Scientist: The target is toxin RelG.

Target sequence: MYKVLVSEKVEKGIKKIPIQNAKKIVEKINLLAENPRPFGYIKMSGFDNFYRIRVGIYRIIYTIEDEILTVEVVKIDHRRSVYKT

Starting minibinder: MIIVKTYEQAFVVLERLAVEVVAELKAEDEDFADIEFISMKLNPHHELDIIFNQKLSMDLEDEVHDRLIDKFNAESGGTKPFNLGVYFLSPNQ

Predicted structure:
Amino acid sequence: MYKVLVSEKVEKGIKKIPIQNAKKIVEKINLLAENPRPFGYIKMSGFDNFYRIRVGIYRIIYTIEDEILTVEVVKIDHRRSVYKT
Amino acid sequence: MIIVKTYEQAFVVLERLAVEVVAELKAEDEDFADIEFISMKLNPHHELDIIFNQKLSMDLEDEVHDRLIDKFNAESGGTKPFNLGVYFLSPNQ
Repeated sequence: MYKVLVSEKVEKGIKKIPIQNAKKIVEKINLLAENPRPFGYIKMSGFDNFYRIRVGIYRIIYTIEDEILTVEVVKIDHRRSVYKT
Repeated sequence: MIIVKTYEQAFVVLERLAVEVVAELKAEDEDFADIEFISMKLNPHHELDIIFNQKLSMDLEDEVHDRLIDKFNAESGGTKPFNLGVYFLSPNQ
């Protein structure tokens, strides 16, 4: 089991998201404790140990430190470019 | 429906689909006009290295990834017995 760290900044960001989406995001974050590399994860280029997964129109951006079995959720991002244009 | 039980079988399907997805995006989206799919490799850590002629923004990577995964799931029938990650690269990285 990995330890999953979520900063106060990230927690505040999740609270601004509609509740049905926020619940799915939290569920996915909790699943990272069991599997930090689920099917369809993306390893981010230009950043060491940065990964992301998609939850609807949201992205969970996180790091994995396998030596200490730790995942840190860095950012919850929102892809709006498809719907804005 | 295509049966996919191994990483190598997934790679064969995903490589073909990557060609299709990029062709579709180039036809539909001006942001892809100068983007070319070069090659795909399955690395020793069971991640899929997807190589383009240039570095893609996160939004463009997600456009490719969304279509690729959706097409893969439609052809392979859903549940996979393995984890498979994707890593977007360019020749200058």

All structures and binding outcomes here are computed predictions, not assay measurements.

The binder's Glu61, in helix 2, forms a salt bridge with target Arg52, and its Tyr87, in strand 3, rests against target Lys43 and Ser45. What do Glu61Trp and Tyr87Gln do to predicted affinity?

Colleague: They lower it, so the starting design remains the current lead. No reliable bound structure emerges. Tryptophan cannot keep the salt bridge and glutamine offers less packing surface, so either substitution could be responsible.

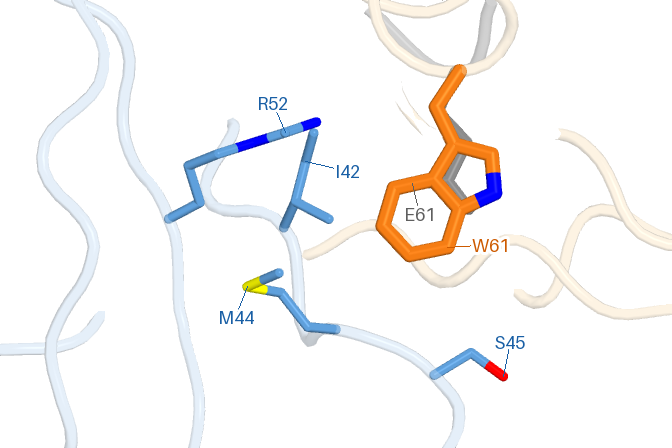
Glu61Trp near target Ile42, Met44, Ser45 and Arg52, with the old side chain gray, the new one orange and target residues blue. The close-ups each come from a single predicted structure, whose polar contacts are dashed; the discussion ignores those that don't recur across predictions.

Scientist: The binder's loop residue Phe82 only grazes target Phe39. True or false: with Phe82Pro, predicted binding falls below the current lead's.

Colleague: False; it is predicted to bind better, and this variant becomes the current lead. Pro82 brushes target Asn35, Arg37, Pro38 and Phe39. Binder Pro81 now meets target Phe39, binder Asp70 pairs with target Arg54, and binder Glu63 touches target Ser81, though binder Asn83 stops packing against target Arg37. Proline restricts the backbone, which may hold the loop in a shape that fits.

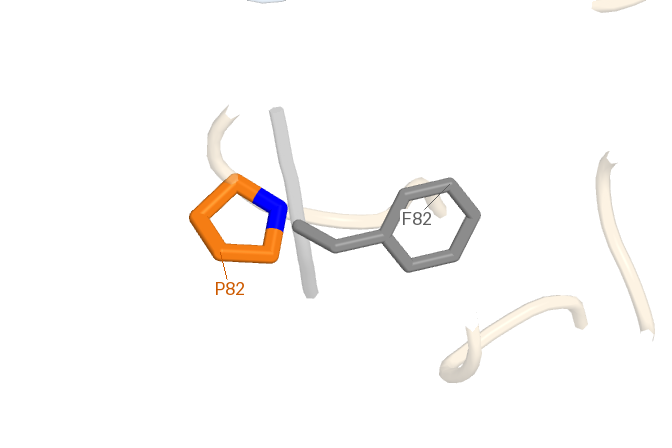
Phe82Pro, with no target residue close enough to be drawn.

Scientist: In the binder, helix 2's Leu60 has no lasting target contact. Loop residues Pro81 and Leu84 lie against target Phe39, and Leu84 shares a backbone hydrogen bond with target Gly40. Should we expect Leu60Asp, Pro81Leu and Leu84Tyr to improve the binder?

Colleague: No, expect a decline. Leu81 still reaches Phe39, but Tyr84 only skims target Gly40 and Tyr41, and binder His65 trades its hydrogen bond to Gly40 for one to target Arg54. A loosened hold on Gly40 may contribute, though no single substitution can be blamed.

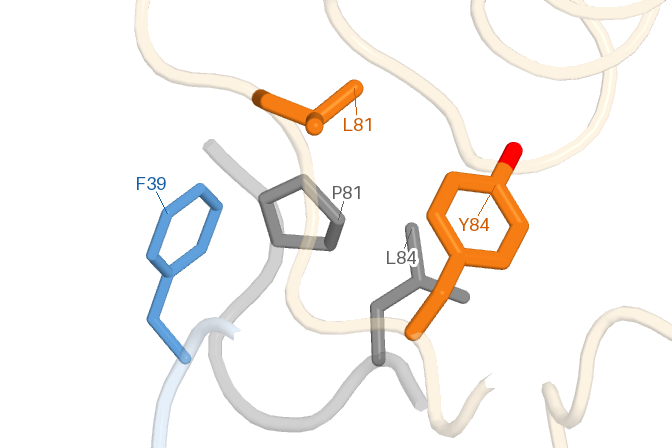
Leu84Tyr and Pro81Leu beside target Phe39.

Scientist: Binder Glu61 pairs with target Arg52, and Asp66, on the same helix, with target Arg54 and Arg79. Binder Val86, in strand 3, makes backbone hydrogen bonds to target Tyr41 and Lys43. True or false: Glu61Arg, Asp66Glu and Val86Ala would cost some predicted binding.

Colleague: True, the predicted loss is large, and the binder cannot be placed with confidence. Arg61 could repel Arg52, the longer Glu66 could misalign its salt bridges, and alanine favors strands less than valine does.

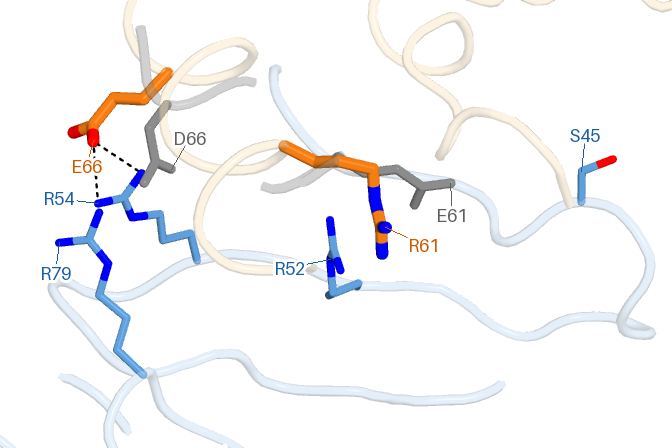
Asp66Glu and Glu61Arg with target Ser45, Arg52, Arg54 and Arg79.

Scientist: Phe88, in the binder's strand 3, sits against target Ile42. What does Phe88Leu do to predicted affinity?

Colleague: It lowers it sharply, leaving no dependable model of the complex. Leucine is also hydrophobic, so this site probably needs the size or flat face of the ring.

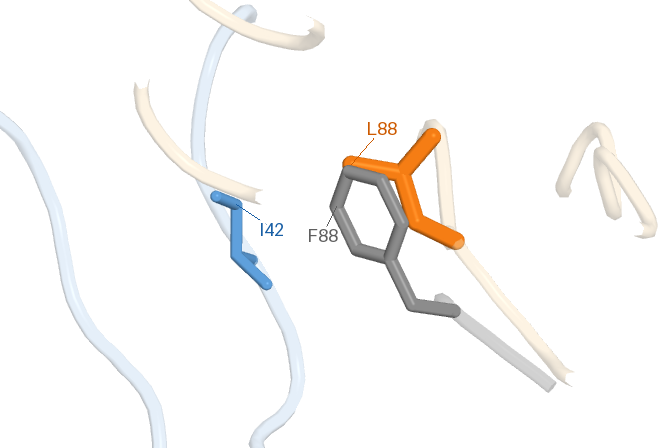
Phe88Leu beside target Ile42.

Scientist: Asp62, in the binder's helix 2, forms salt bridges with target Arg52, Arg59 and Arg79. Binder Leu60 has no steady partner, while Leu84 contacts target Phe39 and Gly40. True or false: with Leu60Trp, Asp62Gly and Leu84Tyr, predicted binding no longer matches the current lead's.

Colleague: True, it is predicted to bind far less well, and its placement is uncertain. Glycine removes a charge from the arginine cluster and tends to destabilize helices, a plausible cause, but the other substitutions may contribute.

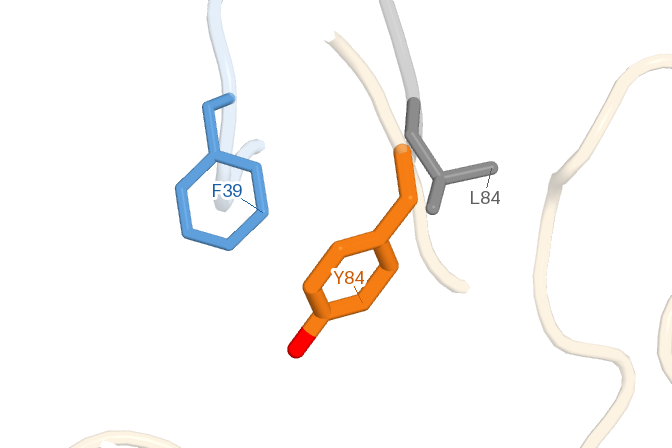
Leu84Tyr near target Phe39.

Scientist: Glu63, in the binder's helix 2, leans on target Ser81. If we introduce Glu63Ser, should we expect an improvement?

Colleague: No, expect no meaningful change, and the current lead keeps Glu63. The shorter serine hardly reaches Ser81, which suggests that contact adds little.

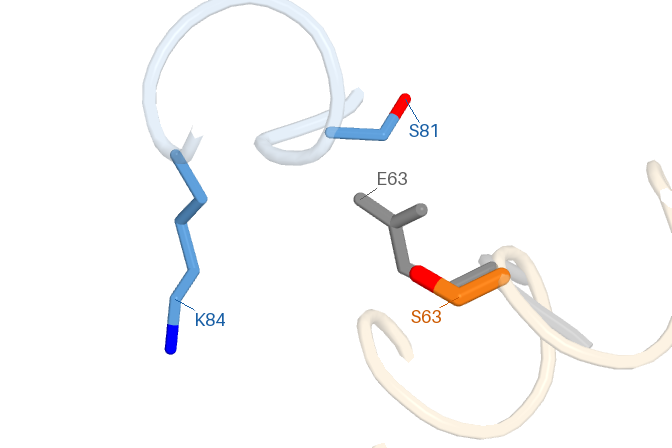
Glu63Ser with target Ser81 and Lys84.

Scientist: The binder's loop residue Lys80 lies against target Phe39. True or false: Lys80Met would cost some predicted binding.

Colleague: True, binding is predicted to weaken. Met80 still touches Phe39, and binder Met58 picks up target Ile61. However, binder Asp31 and Asp70 lose their respective salt bridges to target Lys84 and Arg54, and binder Glu63 leaves target Ser81. Lysine's charge may help position the loop.

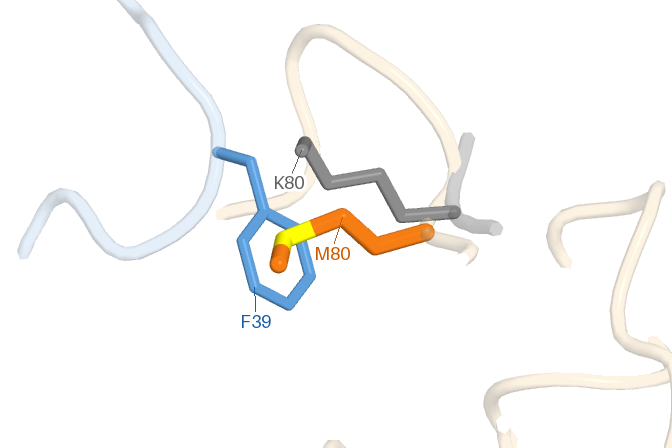
Lys80Met beside target Phe39.

Scientist: Glu47, in the binder's strand 2, rests on target Tyr41 and hydrogen-bonds to it. What does Glu47Gly do to affinity?

Colleague: Nothing meaningful; predicted affinity holds steady, and the substitution is not kept. Gly47 has no persistent contact, but neighboring His46 now bonds to Tyr41 through its backbone and touches target Lys43, which may compensate.

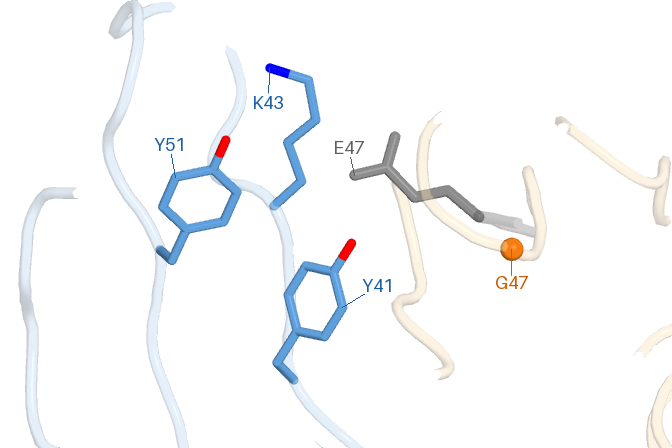
Glu47Gly with target Tyr41, Lys43 and Tyr51.

Scientist: Lys55, in a binder loop, hydrogen-bonds to target Ser45. True or false: with Lys55His, predicted binding falls short of the current lead's.

Colleague: False; it is predicted to bind about as well, and the current lead stands. His55 makes only glancing contact with Ser45, so that hydrogen bond appears dispensable.

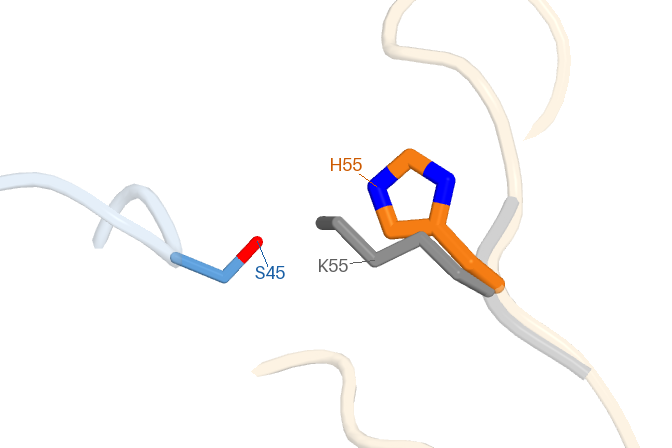
Lys55His beside target Ser45.

Scientist: Binder Glu63 touches target Ser81, and binder Lys80 touches target Phe39. Should we expect Glu63Asp with Lys80Val to help?

Colleague: No, expect weaker binding. Asp63 gains a salt bridge to target Arg79 while binder Asp62 loses its own. Val80 stays on Phe39, but binder Pro81 comes away. Competition for the arginine or a shifted loop could explain the decline.

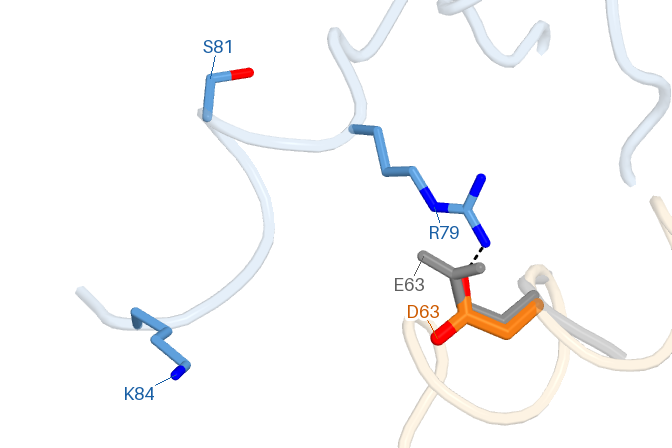
Glu63Asp with target Arg79, Ser81 and Lys84.

Scientist: Binder Leu84 nestles against target Phe39 and bonds to the backbone of target Gly40. True or false: Leu84Tyr alone would cost some predicted binding.

Colleague: True, a loss is predicted. Tyr84 keeps the backbone bond but gives up Phe39, and binder contacts with target Ser45, Ser81 and Lys84 disappear. The bulkier ring probably fits poorly, which may also have hurt the earlier variants carrying it.

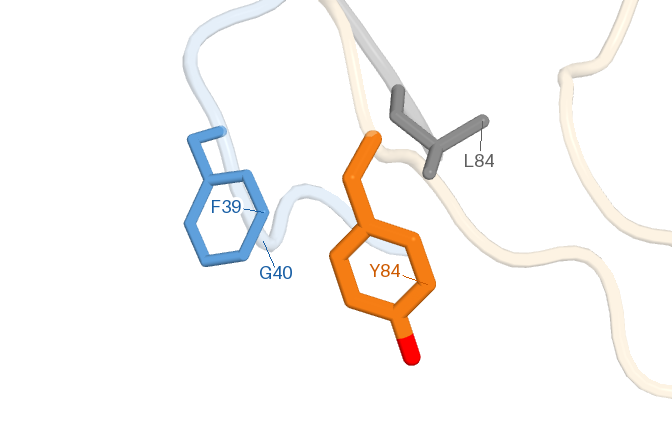
Leu84Tyr with target Phe39 and Gly40.

Scientist: Asp59, in the binder's helix 2, forms a salt bridge with target Arg59, and binder Val86 pairs backbones with target Tyr41 and Lys43. What do Asp59Ser and Val86Phe do to predicted affinity?

Colleague: They raise it, and both join the current lead. Phe86 keeps the backbone bonds and adds packing against target Gly40, whose lack of a side chain may leave room for a ring. Ser59 scarcely reaches Arg59, and binder Asp31, Glu63 and Asp70 lose contacts too. The added packing may outweigh those losses, but neither substitution is seen alone.

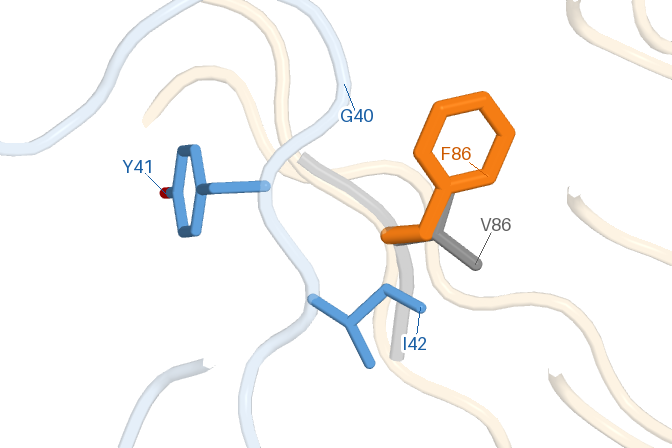
Val86Phe with target Gly40, Tyr41 and Ile42.

Scientist: Binder Lys80 still rests on target Phe39. True or false: with Lys80Leu, predicted binding drops below the current lead's.

Colleague: True, it is predicted to bind less well. Leu80 only brushes Phe39, and binder Pro81 loses its packing there. Hydrogen bonds from binder Pro82 to target Asn35 and binder Lys55 to target Ser45 also go. Every variant with a hydrophobic replacement here fares worse, suggesting that lysine's charge or polarity matters.

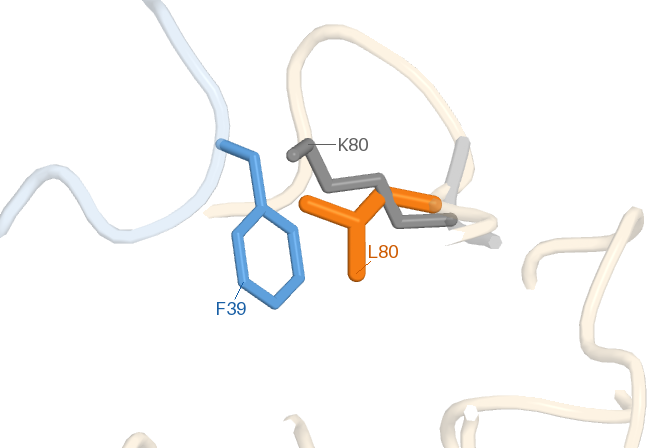
Lys80Leu beside target Phe39.

Scientist: Leu14, in the binder's helix 1, has no stable target contact. Binder Glu47 touches and hydrogen-bonds to target Tyr41, and binder Tyr87 lies against target Lys43 and Ser45. Should we expect an improvement from Leu14Phe, Glu47Gln and Tyr87Arg?

Colleague: Yes, improvement is expected, and all three are carried forward. Phe14 reaches target Phe39, Gln47 keeps the hydrogen bond, and Arg87 stays against Lys43. Binder Asp70 regains target Arg54, and binder Asn83 engages target Pro38 and the Phe39 backbone, while binder Lys80 and Pro82 lose contacts. The new aromatic packing is a plausible cause, though the effects cannot be separated.

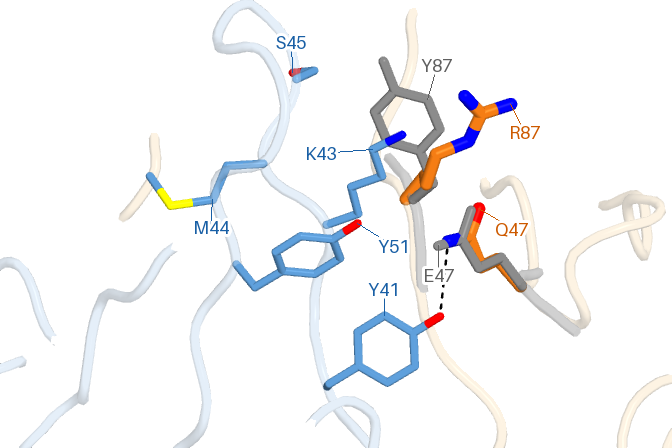
Glu47Gln and Tyr87Arg with target Tyr41, Lys43, Met44, Ser45 and Tyr51.

Scientist: Binder Asp66 pairs with target Arg54 and Arg79, and binder Leu84 now holds only its backbone bond to target Gly40. True or false: Asp66Leu and Leu84Glu would cost some predicted binding.

Colleague: True, the predicted loss is large. Glu84 keeps that bond and touches target Phe39. Leu66 lies against Arg54 but cannot form salt bridges, and binder Asp70 and Asn83 lose the contacts they just gained. Leaving the arginines short of acidic partners, or putting a charge beside Phe39, could account for it.

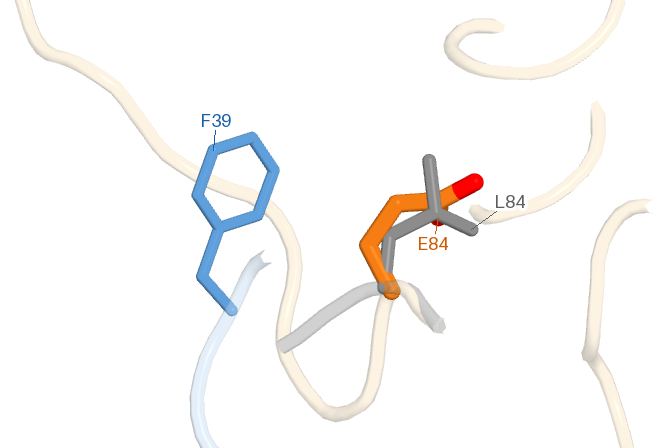
Leu84Glu beside target Phe39.

Scientist: Which variant ranks highest overall?

Colleague: The one combining Leu14Phe, Glu47Gln, Asp59Ser, Phe82Pro, Val86Phe and Tyr87Arg. It is predicted to bind far better than the start, with a confidently modelled interface.

Final sequence: MIIVKTYEQAFVVFERLAVEVVAELKAEDEDFADIEFISMKLNPHHQLDIIFNQKLSMSLEDEVHDRLIDKFNAESGGTKPPNLGFRFLSPNQ

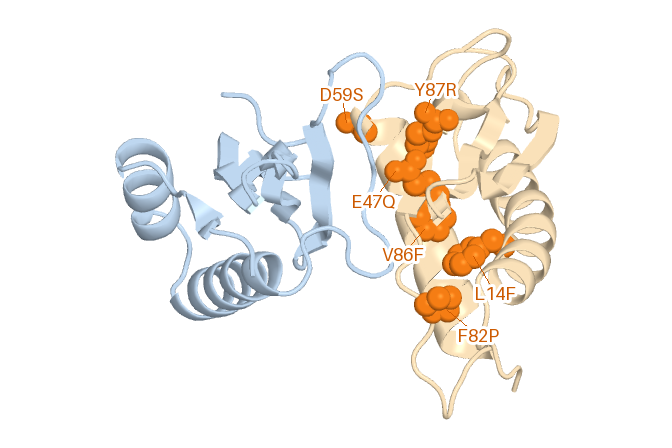
The whole final complex, with the target pale blue, the binder pale orange and side chains that differ from the start as orange spheres.

Scientist: What does RelG want from a binder?

Colleague: The predictions favor an acidic face on helix 2, with binder Glu61, Asp62, Asp66 and Asp70 meeting the target's cluster of Arg52, Arg54, Arg59 and Arg79. Around target Phe39, they favor nonpolar packing from binder Phe14, Ile69, Phe72 and Pro81, with Pro82 probably shaping the loop. Along target Gly40 to Lys43, they favor backbone pairing through binder Leu84 and Phe86, a hydrogen bond from binder His65, and aromatic rings at binder positions 86 and 88.

Binder positions 47, 55, 59 and 63 look more tolerant. The predictions argue against leucine at 88, tyrosine at 84 and hydrophobic replacements for Lys80. They also discourage altering the acids at 61, 62 and 66, though that evidence comes only from combined substitutions.